# Fitting an antibody to a KOW domain surface

A protein surface that mixes greasy side chains with charged ones poses a chemical problem. A binder must cover the nonpolar patches while giving a partner to any polar group it shields from water. The site studied here, on a KOW domain-containing protein from Clostridia, is such a surface, assembled from strands, loops and part of a helix.

The target sequence: MLRRGTVVVSLKGHDQGTLMCVLGVNEKAVLVCDGRERKLSKPKSKNPKHIRPLDRYLSEEQLRTDKQIRKALKLIAEE

The starting antibody Fv, with heavy (HC) and light (LC) chains: VH: QVQLVQSGSEVKKPGASVKVSCKASGYTFTTYVISWVRQAPGQGLEWMGWIVPDNGATKYGNNLQGRVTVTTDTSTATAYMEVRSLTSDDTAVYYCARFGSPYFLISIGVWGQGTLVTVSS VL: DVVMTQSPLSLPVTLGQPASISCRSSQSKLPPGLVVSYNWFQQRPGQSPRRLIYKKSKRSSGVPDRFSGSGSGTTFTLKISRVEAEDVGIYYCMQEMVSQSTFGQGTKVEIK

In silico complex, binder last:
């Protein structure tokens, strides 16, 4: 399920294969960030067909800063 | 129990097309990515591509030059792989394989039994 | 494109002795946040491949604990602590990514 905190992997584009988290969802797009190139203050809009949700979620505490997001996503990618 | 059962062997002439089916059972078909891998006689494994059944997203290996199409039919829990414009270099056993985890990204785990496709003139 | 190089390509072994297969990835640096799995497969004569190891060191269900995987940097190793007769076959490493997946050339394991 795509919601705020959902961890997703990019299926297409220059960020293909990298992890991101969802900040919000609207009718046509999913707002994502990775705390690195797409920061909390300037998230990227992704087509839902270009991402694959994992059954993993970041807490609101983990979503507070770009550094916490980078740390959480790195740990999941390295599992 | 999870199973991937592929269609039977095929003999084709150069220039023809082949479509291999891969029927899945024992799990929720739409939540797992399906990959296709081939193996020429006496040779190693070659990744061909993957498909996400629930949204139709695909990725193909560069060595196939646009000749491969993968599809799914979610109503029958079946994946298909088609190779067009066959040459003798396409003679191989073709495998479908499912990822090992529904919530995880990549990790081919469960394999079909393989389908031998022979291309000869 | 990523190349996976296995060593050795042929591995004659003595029953009961340890065996080790190495695999090296040509991709020396991974972008941050990239998801990758380093896998090992066994293919017994006449059979489909079977996954032994994924995520570098995690053993698949039903795989005996004499099989172990490890890796550091670009080098990944499959070890068999004591070789048994049923271990004959070809072993493949794989670097698996969303954008591409690459198998090593294979290592043929056979009893001396």
């Amino acid at each position: 399920m795509l919601r705020r905190g959902t961890v997703v992997v990019s299926l297409k584009g220059h960020d293909q294969g990298t992890l991101m988290c969802v900040l919000g969802v609207n009718e046509k797009a999913v707002l994502v960030c990775d705390g690195r190139e797409r920061k909390l203050s300037k998230p990227k809009s992704k087509n839902p067909k270009h991402i694959r949700p994992l059954d993993r979620y970041l807490s609101e505490e983990q979503l507070r800063t770009d550094k916490q997001i980078r740390k959480a996503l790195k740990l999941i990618a390295e599992e | 129990q999870v199973q991937l059962v592929q269609s039977g062997s095929e003999v084709k002439k150069p220039g023809a097309s082949v479509k291999v089916s891969c029927k899945a059972s024992g799990y929720t078909f739409t939540t797992y990515v399906i990959s296709w891998v081939r193996q020429a006689p006496g040779q190693g494994l070659e990744w061909m591509g993957w498909i996400v059944p629930d949204n139709g997203a695909t990725k193909y290996g560069n060595n196939l030059q646009g000749r491969v199409t993968v599809t799914t039919d979610t109503s029958t829990a079946t994946a298909y792989m088609e190779v067009r414009s066959l040459t003798s270099d396409d003679t191989a056993v073709y495998y479908c394989a499912r990822f090992g985890s529904p919530y995880f990204l990549i990790s081919i785990g469960v394999w079909g039994q393989g389908t031998l496709v022979t291309v000869s003139s | 494109d990523v190349v996976m190089t296995q060593s050795p390509l042929s591995l004659p072994v003595t029953l009961g002795q340890p065996a080790s297969i190495s695999c090296r990835s040509s991709q020396s640096k991974l972008p941050p946040g990239l998801v990758v799995s380093y896998n090992w497969f066994q293919q017994r004569p006449g059979q489909s491949p079977r996954r032994l190891i994924y995520k570098k060191s995690k053993r698949s269900s039903g795989v005996p604990d004499r099989f172990s995987g490890s890796g550091s940097g670009t080098t990944f190793t499959l070890k068999i602590s004591r070789v048994e007769a049923e271990d004959v076959g070809i072993y493949y490493c794989m670097q698996e990514m969303v954008s591409q997946s690459t198998f090593g050339q294979g290592t043929k394991v056979e009893i001396k």

Every structure and every statement about binding here comes from computation, not experiment. Numbering runs sequentially along each chain, not by an antibody scheme. Antibody residues carry HC or LC, and unprefixed residues belong to the target.

In the starting model, HC D54 forms a salt bridge with target R52, while CDR-H3 rests against L54 and D55. CDR-L1 makes backbone hydrogen bonds with G17 and L19, and CDR-L3 lies over L11, Q16 and G17. Each variant is built on the best design so far, the incumbent, and compared with it.

## 1. HC N55Q + LC V98N

With HC N55Q + LC V98N in place, the binder is predicted to underperform the incumbent by a wide margin. HC N55, in CDR-H2, only grazes the target, whereas LC V98, in CDR-L3, packs against L11, Q16 and G17. The variant yields no reliable pose, so its contacts are unknown. Putting an amide where valine meets a leucine is a plausible cause, but the paired replacements cannot be separated.

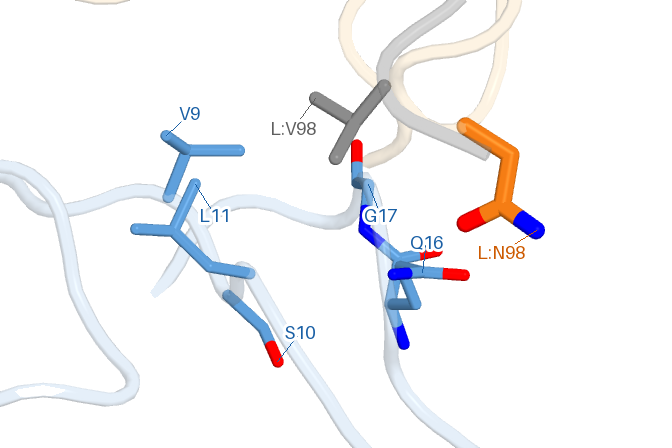
LC V98N laid onto the earlier pose near target L11, Q16 and G17, with the old side chain gray, the new one orange and target residues blue. These views use one predicted model apiece and draw its polar contacts as dashes; only those that persist from model to model count as bonds in the text.

## 2. HC W50E + LC P32L

The computed verdict on HC W50E + LC P32L is sharply reduced binding. HC W50 in CDR-H2 covers target L11, and LC P32 in CDR-L1 leans on R36. Again the model cannot place the antibody with confidence. Glutamate offers a charge where leucine had an aromatic neighbor, and removing proline may loosen CDR-L1. Either could be responsible.

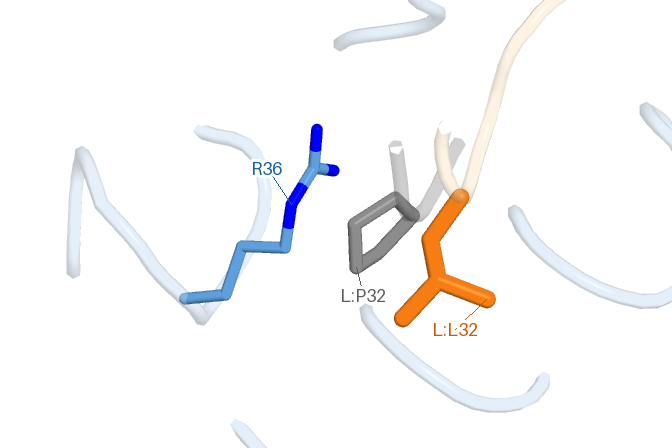
LC P32L beside target R36.

## 3. LC K55L + LC V98D

LC K55L + LC V98D makes predicted binding much weaker. LC K55, in CDR-L2, merely brushes A77 and E79, and no dependable pose emerges for the variant. Aspartate at LC 98 would bring a charge against L11, where shedding its water should be costly. That suspicion echoes variant 1, although the lost lysine could also matter.

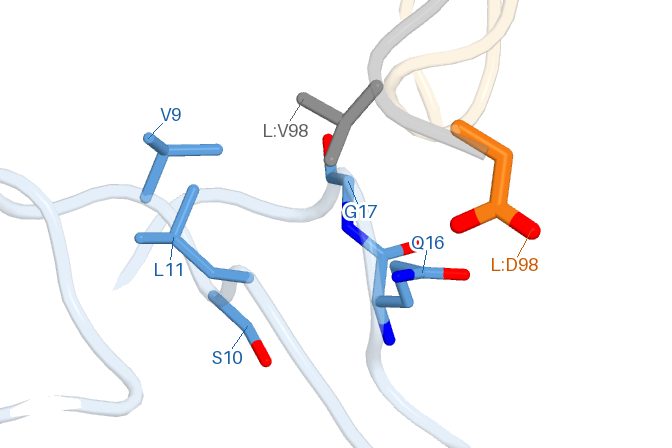
LC V98D laid onto the earlier pose, near target L11, Q16 and G17.

## 4. HC Y103D

Swapped into the incumbent, HC Y103D boosts predicted binding to the target. The tyrosine in CDR-H3 packs against target D55, while the shorter aspartate settles against L54. Elsewhere, LC K55 gains a hydrogen bond to the backbone of E79. Aspartate has no special attraction to leucine, so the benefit may come from a smaller side chain letting the antibody seat differently. This variant becomes the incumbent.

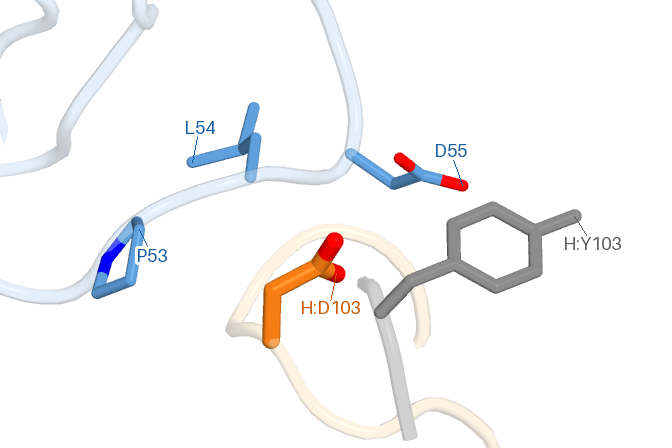
HC Y103D near target P53, L54 and D55, with the old binder laid onto the new pose.

## 5. HC W50F + HC P102E

The short version for HC W50F + HC P102E: likely much worse binding. In the incumbent, HC W50 touches L11 only lightly, and the backbone of HC P102 in CDR-H3 hydrogen bonds to R52. The variant has no trustworthy pose. Glutamate might seem a natural partner for arginine, but the existing bond uses the main chain, and a new charge need not point the right way. The smaller ring at HC 50 may share the blame.

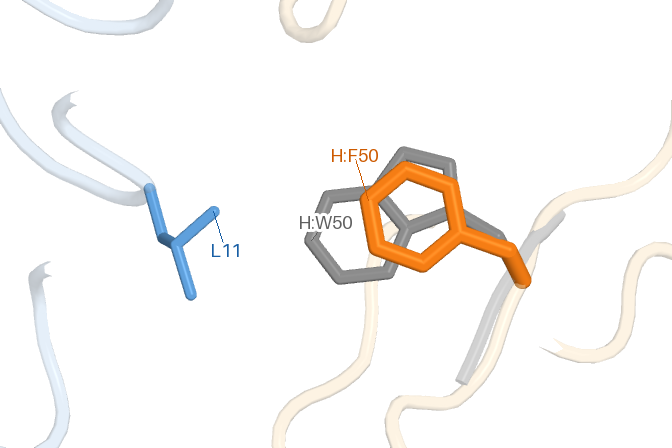
HC W50F laid onto the earlier pose beside target L11.

## 6. HC P102L + LC S99L

With HC P102L + LC S99L in place, the modelled binder falls short of the incumbent. Both leucines keep the old contacts, the backbone bond to R52 from HC 102 and packing on Q16 from LC 99. The losses lie elsewhere: HC D54 gives up its salt bridge to R52, HC D103 leaves L54, and HC F104 moves from L11 to L54. HC L105 picks up D55, but the rearranged loop apparently fits less well.

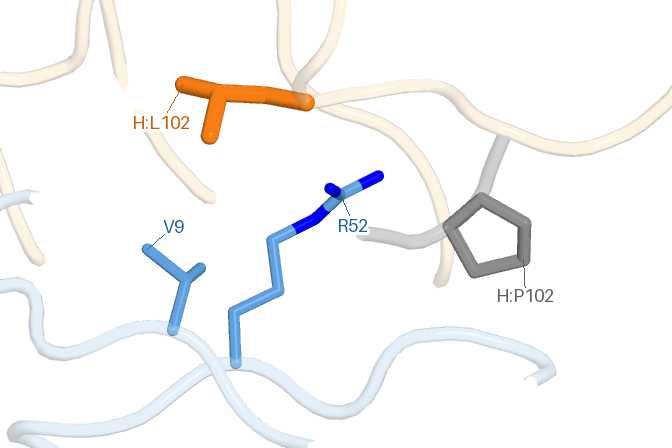
HC P102L near target V9 and R52, with the old binder laid onto the new pose.

## 7. HC P102V

The predicted verdict on HC P102V is essentially unchanged binding. Valine keeps the backbone hydrogen bond to R52, so the proline ring itself seems dispensable, at least when another compact nonpolar residue takes over. With nothing gained, the incumbent keeps its proline.

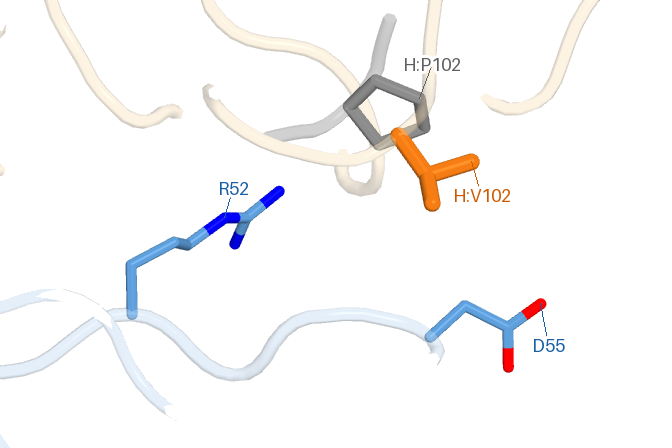
HC P102V beside target R52 and D55.

## 8. LC V98F

LC V98F makes computed binding far weaker. Phenylalanine reaches the same residues as valine, L11, Q16 and G17, and LC V36 even gains a backbone bond with A77. However, HC D54 and HC P102 both lose R52, and HC D103 loses L54. The larger ring probably shifts the antibody enough to pull the heavy chain off its partners. Together with variants 1 and 3, this suggests that LC 98 needs to be small as well as nonpolar.

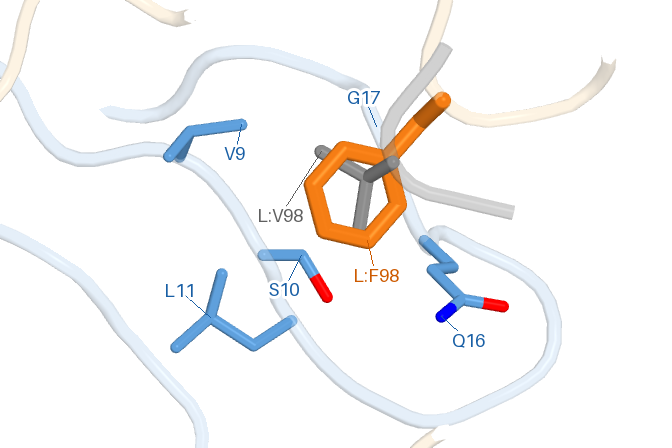
LC V98F among target V9, S10, L11, Q16 and G17.

## 9. HC V52R + LC V35T

Introduced into the incumbent, HC V52R + LC V35T severely impairs predicted binding. HC V52 in CDR-H2 sits at the fringe of L11 and R52, while LC V35 in CDR-L1 packs on L19 and shares a backbone bond with G17. No convincing pose is found. The new arginine could crowd or repel target R52, and threonine could put a hydroxyl against L19, but neither effect is isolated.

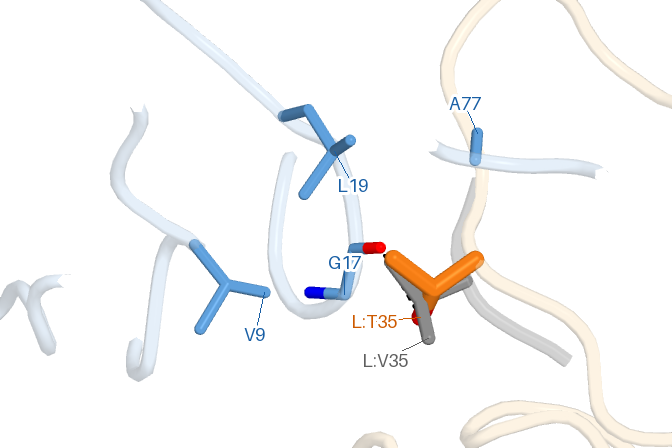
LC V35T near target V9, G17, L19 and A77.

## 10. HC F104I

The short version for HC F104I: likely worse binding. The CDR-H3 phenylalanine packs against both L11 and R52, whereas isoleucine scarcely reaches R52. The arginine also loses its bonds to HC T31, HC D54 and HC P102. A new backbone bond from HC L105 to R52 and a contact between HC N55 and K49 do not compensate. The flat ring probably helps hold the arginine where its polar partners can meet it.

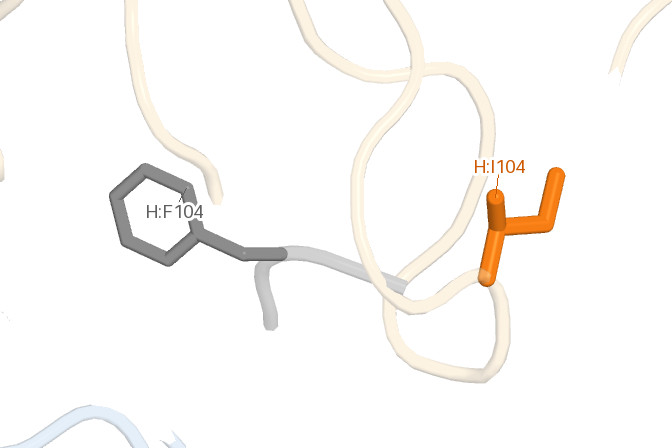
HC F104I with the old binder laid onto the new pose, and no target residue close enough to be drawn.

## 11. HC L105E

With HC L105E in place, the binder is expected to trail the incumbent badly. The CDR-H3 leucine packs on target L54, but glutamate finds no stable contact. HC D103 ends up near the like-charged D55, HC P102 loses its bond to R52, and LC V98 slips off Q16. A carboxylate seems poorly suited to this spot, and its effects spread across both chains.

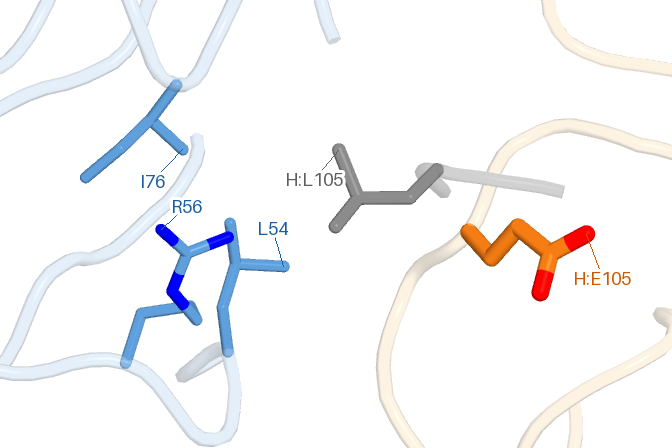
HC L105E near target L54, R56 and I76.

## 12. HC K59L + LC L34F

The modelled verdict on HC K59L + LC L34F is reduced binding. HC K59 in CDR-H2 packs on Q16 and hydrogen bonds to it, while leucine has no side-chain donor and makes only glancing contact. In CDR-L1, LC F34 keeps G17 and adds T18, but LC K55 loses its bond to E79. The forfeited hydrogen bonds may outweigh the extra packing.

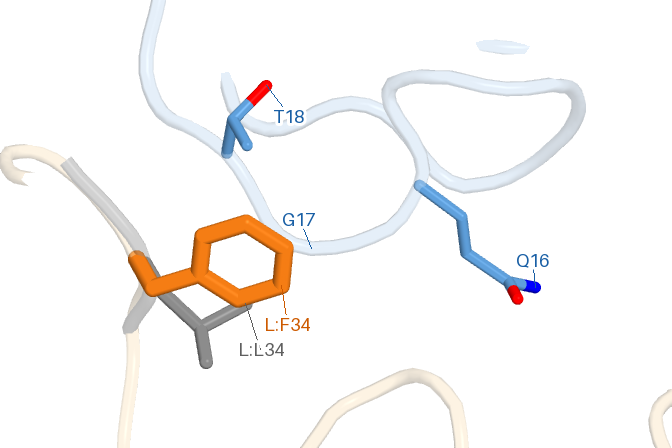
LC L34F beside target Q16, G17 and T18.

## 13. HC L105T + LC V35L

HC L105T + LC V35L makes predicted binding stronger. Threonine still packs on L54, which glutamate failed to do from this position. LC L35 preserves the backbone bond with G17 and the contact with L19, and its longer side chain also reaches V9. That added nonpolar coverage is a plausible source of the gain, which comes despite LC K55 losing its bond to E79. Neither replacement is tested alone, and both enter the incumbent.

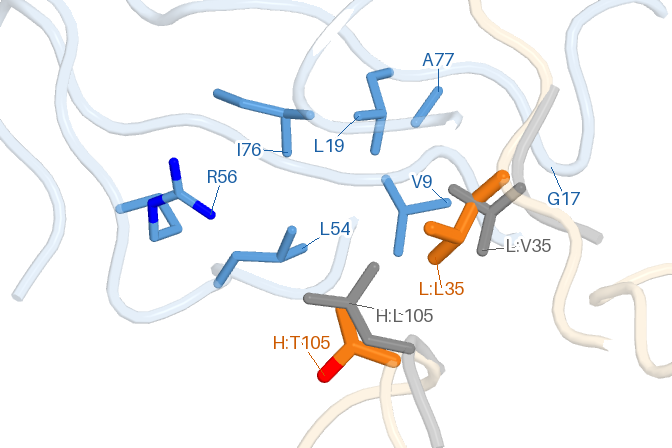
LC V35L and HC L105T with target V9, G17, L19, L54 and A77.

## 14. HC D103T + LC G33N

Added to the incumbent, HC D103T + LC G33N improves computed binding. Threonine keeps the contact with L54 while removing a negative charge from the neighborhood of D55. In CDR-L1, asparagine retains glycine's backbone bond with L19, adds a side-chain bond to the L19 backbone, and packs on T18. LC P32 now reaches K74, and LC K55 bonds to the backbones of A77 and E79. Both replacements make chemical sense, and they are carried forward together.

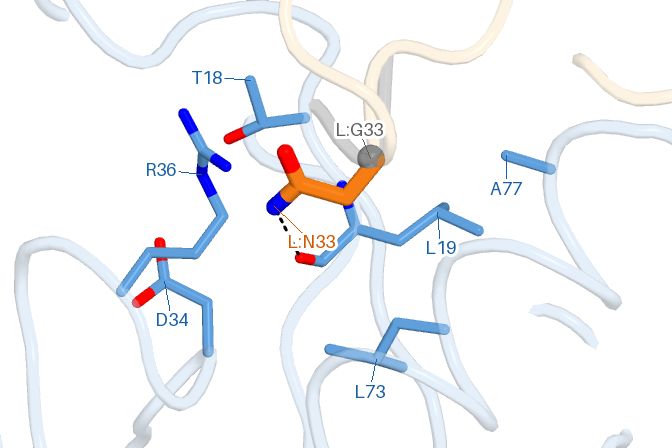
LC G33N near target T18, L19, D34 and R36.

## 15. HC T103F + LC L35V

The short version for HC T103F + LC L35V: likely no change in binding. Phenylalanine makes no lasting target contact, HC T105 also leaves L54, and valine at LC 35 gives up V9 while keeping G17 and L19. These losses do not explain the level outcome, and they caution against treating any one of those packing contacts as essential. The incumbent stays.

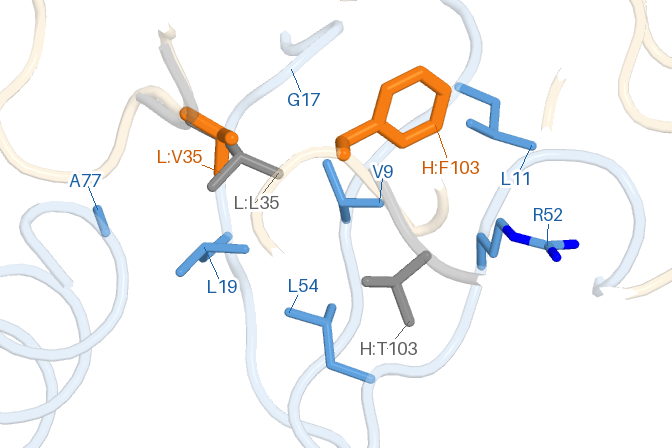
LC L35V and HC T103F with target V9, G17, L19, R52 and L54.

## 16. LC P32T + LC L35K

With LC P32T + LC L35K in place, the binder is predicted to fall far behind the incumbent. Threonine keeps K74 but loses R36. Lysine retains G17 and L19, trades V9 for A77, and bonds to the E79 backbone. Although HC F104 gains V9, HC W50 loses L11, HC T105 loses L54, and LC K55 loses its bond to A77. A charge in this nonpolar niche, or a looser CDR-L1, may unsettle the wider interface.

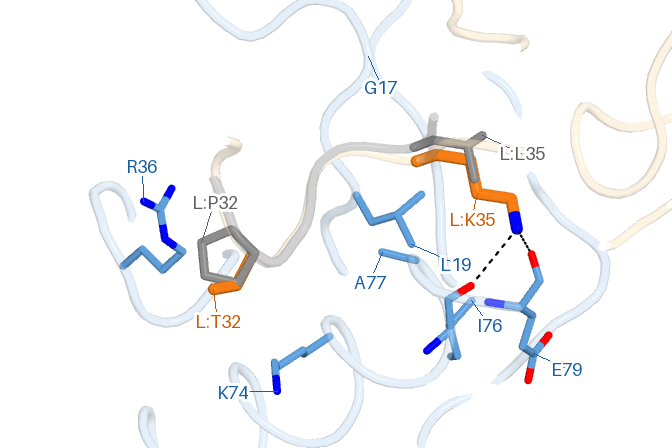
LC L35K and LC P32T with target L19, R36, K74, A77 and E79.

## 17. LC K55Y

The verdict on LC K55Y is reduced binding in the model. Tyrosine still packs on E79 but makes neither of lysine's hydrogen bonds to the A77 and E79 backbone. A flexible, positively charged side chain seems better suited to these carbonyls at the acidic end of the target sequence.

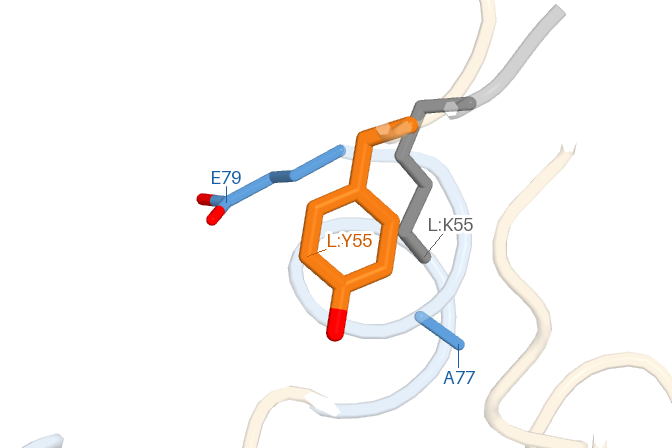
LC K55Y beside target A77 and E79.

## 18. HC T31D + LC K55V

HC T31D + LC K55V makes expected binding weaker. Aspartate at HC 31, in CDR-H1, keeps the backbone bond to R52 without adding a salt bridge. Valine at LC 55 packs on E79 but loses lysine's hydrogen bonds. Given variant 17, the missing lysine is the likelier cause, though the aspartate may contribute.

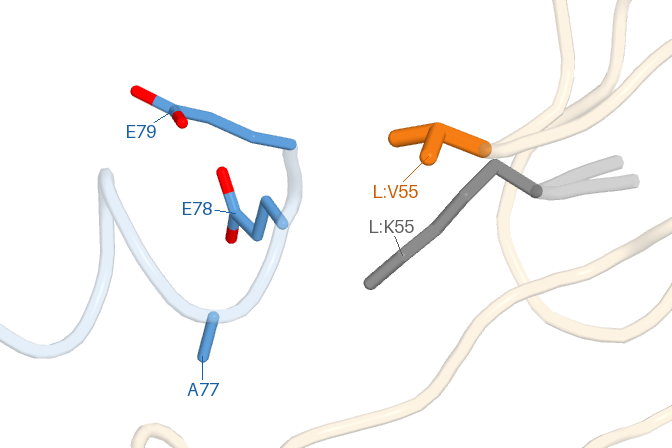
LC K55V beside target A77, E78 and E79.

## The resulting design

The best design overall is variant 14, which differs from the start by HC Y103T + HC L105T + LC G33N + LC V35L. It has a confidently modelled interface and is predicted to bind far better than the starting antibody.

Its sequence: VH: QVQLVQSGSEVKKPGASVKVSCKASGYTFTTYVISWVRQAPGQGLEWMGWIVPDNGATKYGNNLQGRVTVTTDTSTATAYMEVRSLTSDDTAVYYCARFGSPTFTISIGVWGQGTLVTVSS VL: DVVMTQSPLSLPVTLGQPASISCRSSQSKLPPNLLVSYNWFQQRPGQSPRRLIYKKSKRSSGVPDRFSGSGSGTTFTLKISRVEAEDVGIYYCMQEMVSQSTFGQGTKVEIK

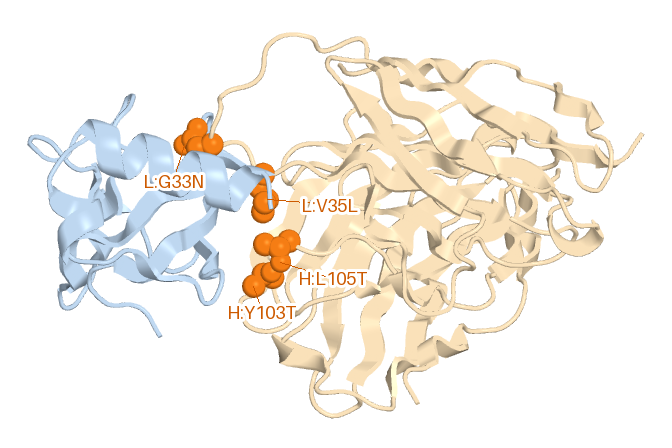
The whole final complex, with the target pale blue, the binder pale orange and side chains that differ from the start as orange spheres.

## What this target wants

The predictions favor a heavy chain organized around target R52, with a salt bridge from HC D54, backbone bonds from HC T31 and HC P102, and an aromatic ring at HC 104 spanning R52 and L11. Valine serves as well as proline at HC 102. The best design sets small, uncharged threonines at HC 103 and HC 105 against L54, and keeps HC W50 on L11 and HC K59 on Q16.

On the light chain, the models favor a small nonpolar residue at LC 98 and backbone bonds from CDR-L1 to G17 and L19. Asparagine at LC 33 and an aliphatic side chain at LC 35 fit that arrangement, although their separate contributions are unresolved. Lysine at LC 55 is preferred for the backbone of A77 and E79.

The clearest things to avoid, by these predictions, are bulk at LC 98, glutamate at HC 105, and losing the ring at HC 104 or the lysine at LC 55. Paired replacements also cast doubt on polar or charged residues at LC 35 and LC 98, and on replacing HC W50 or LC P32. A new local contact seems worth little when it costs the network around R52.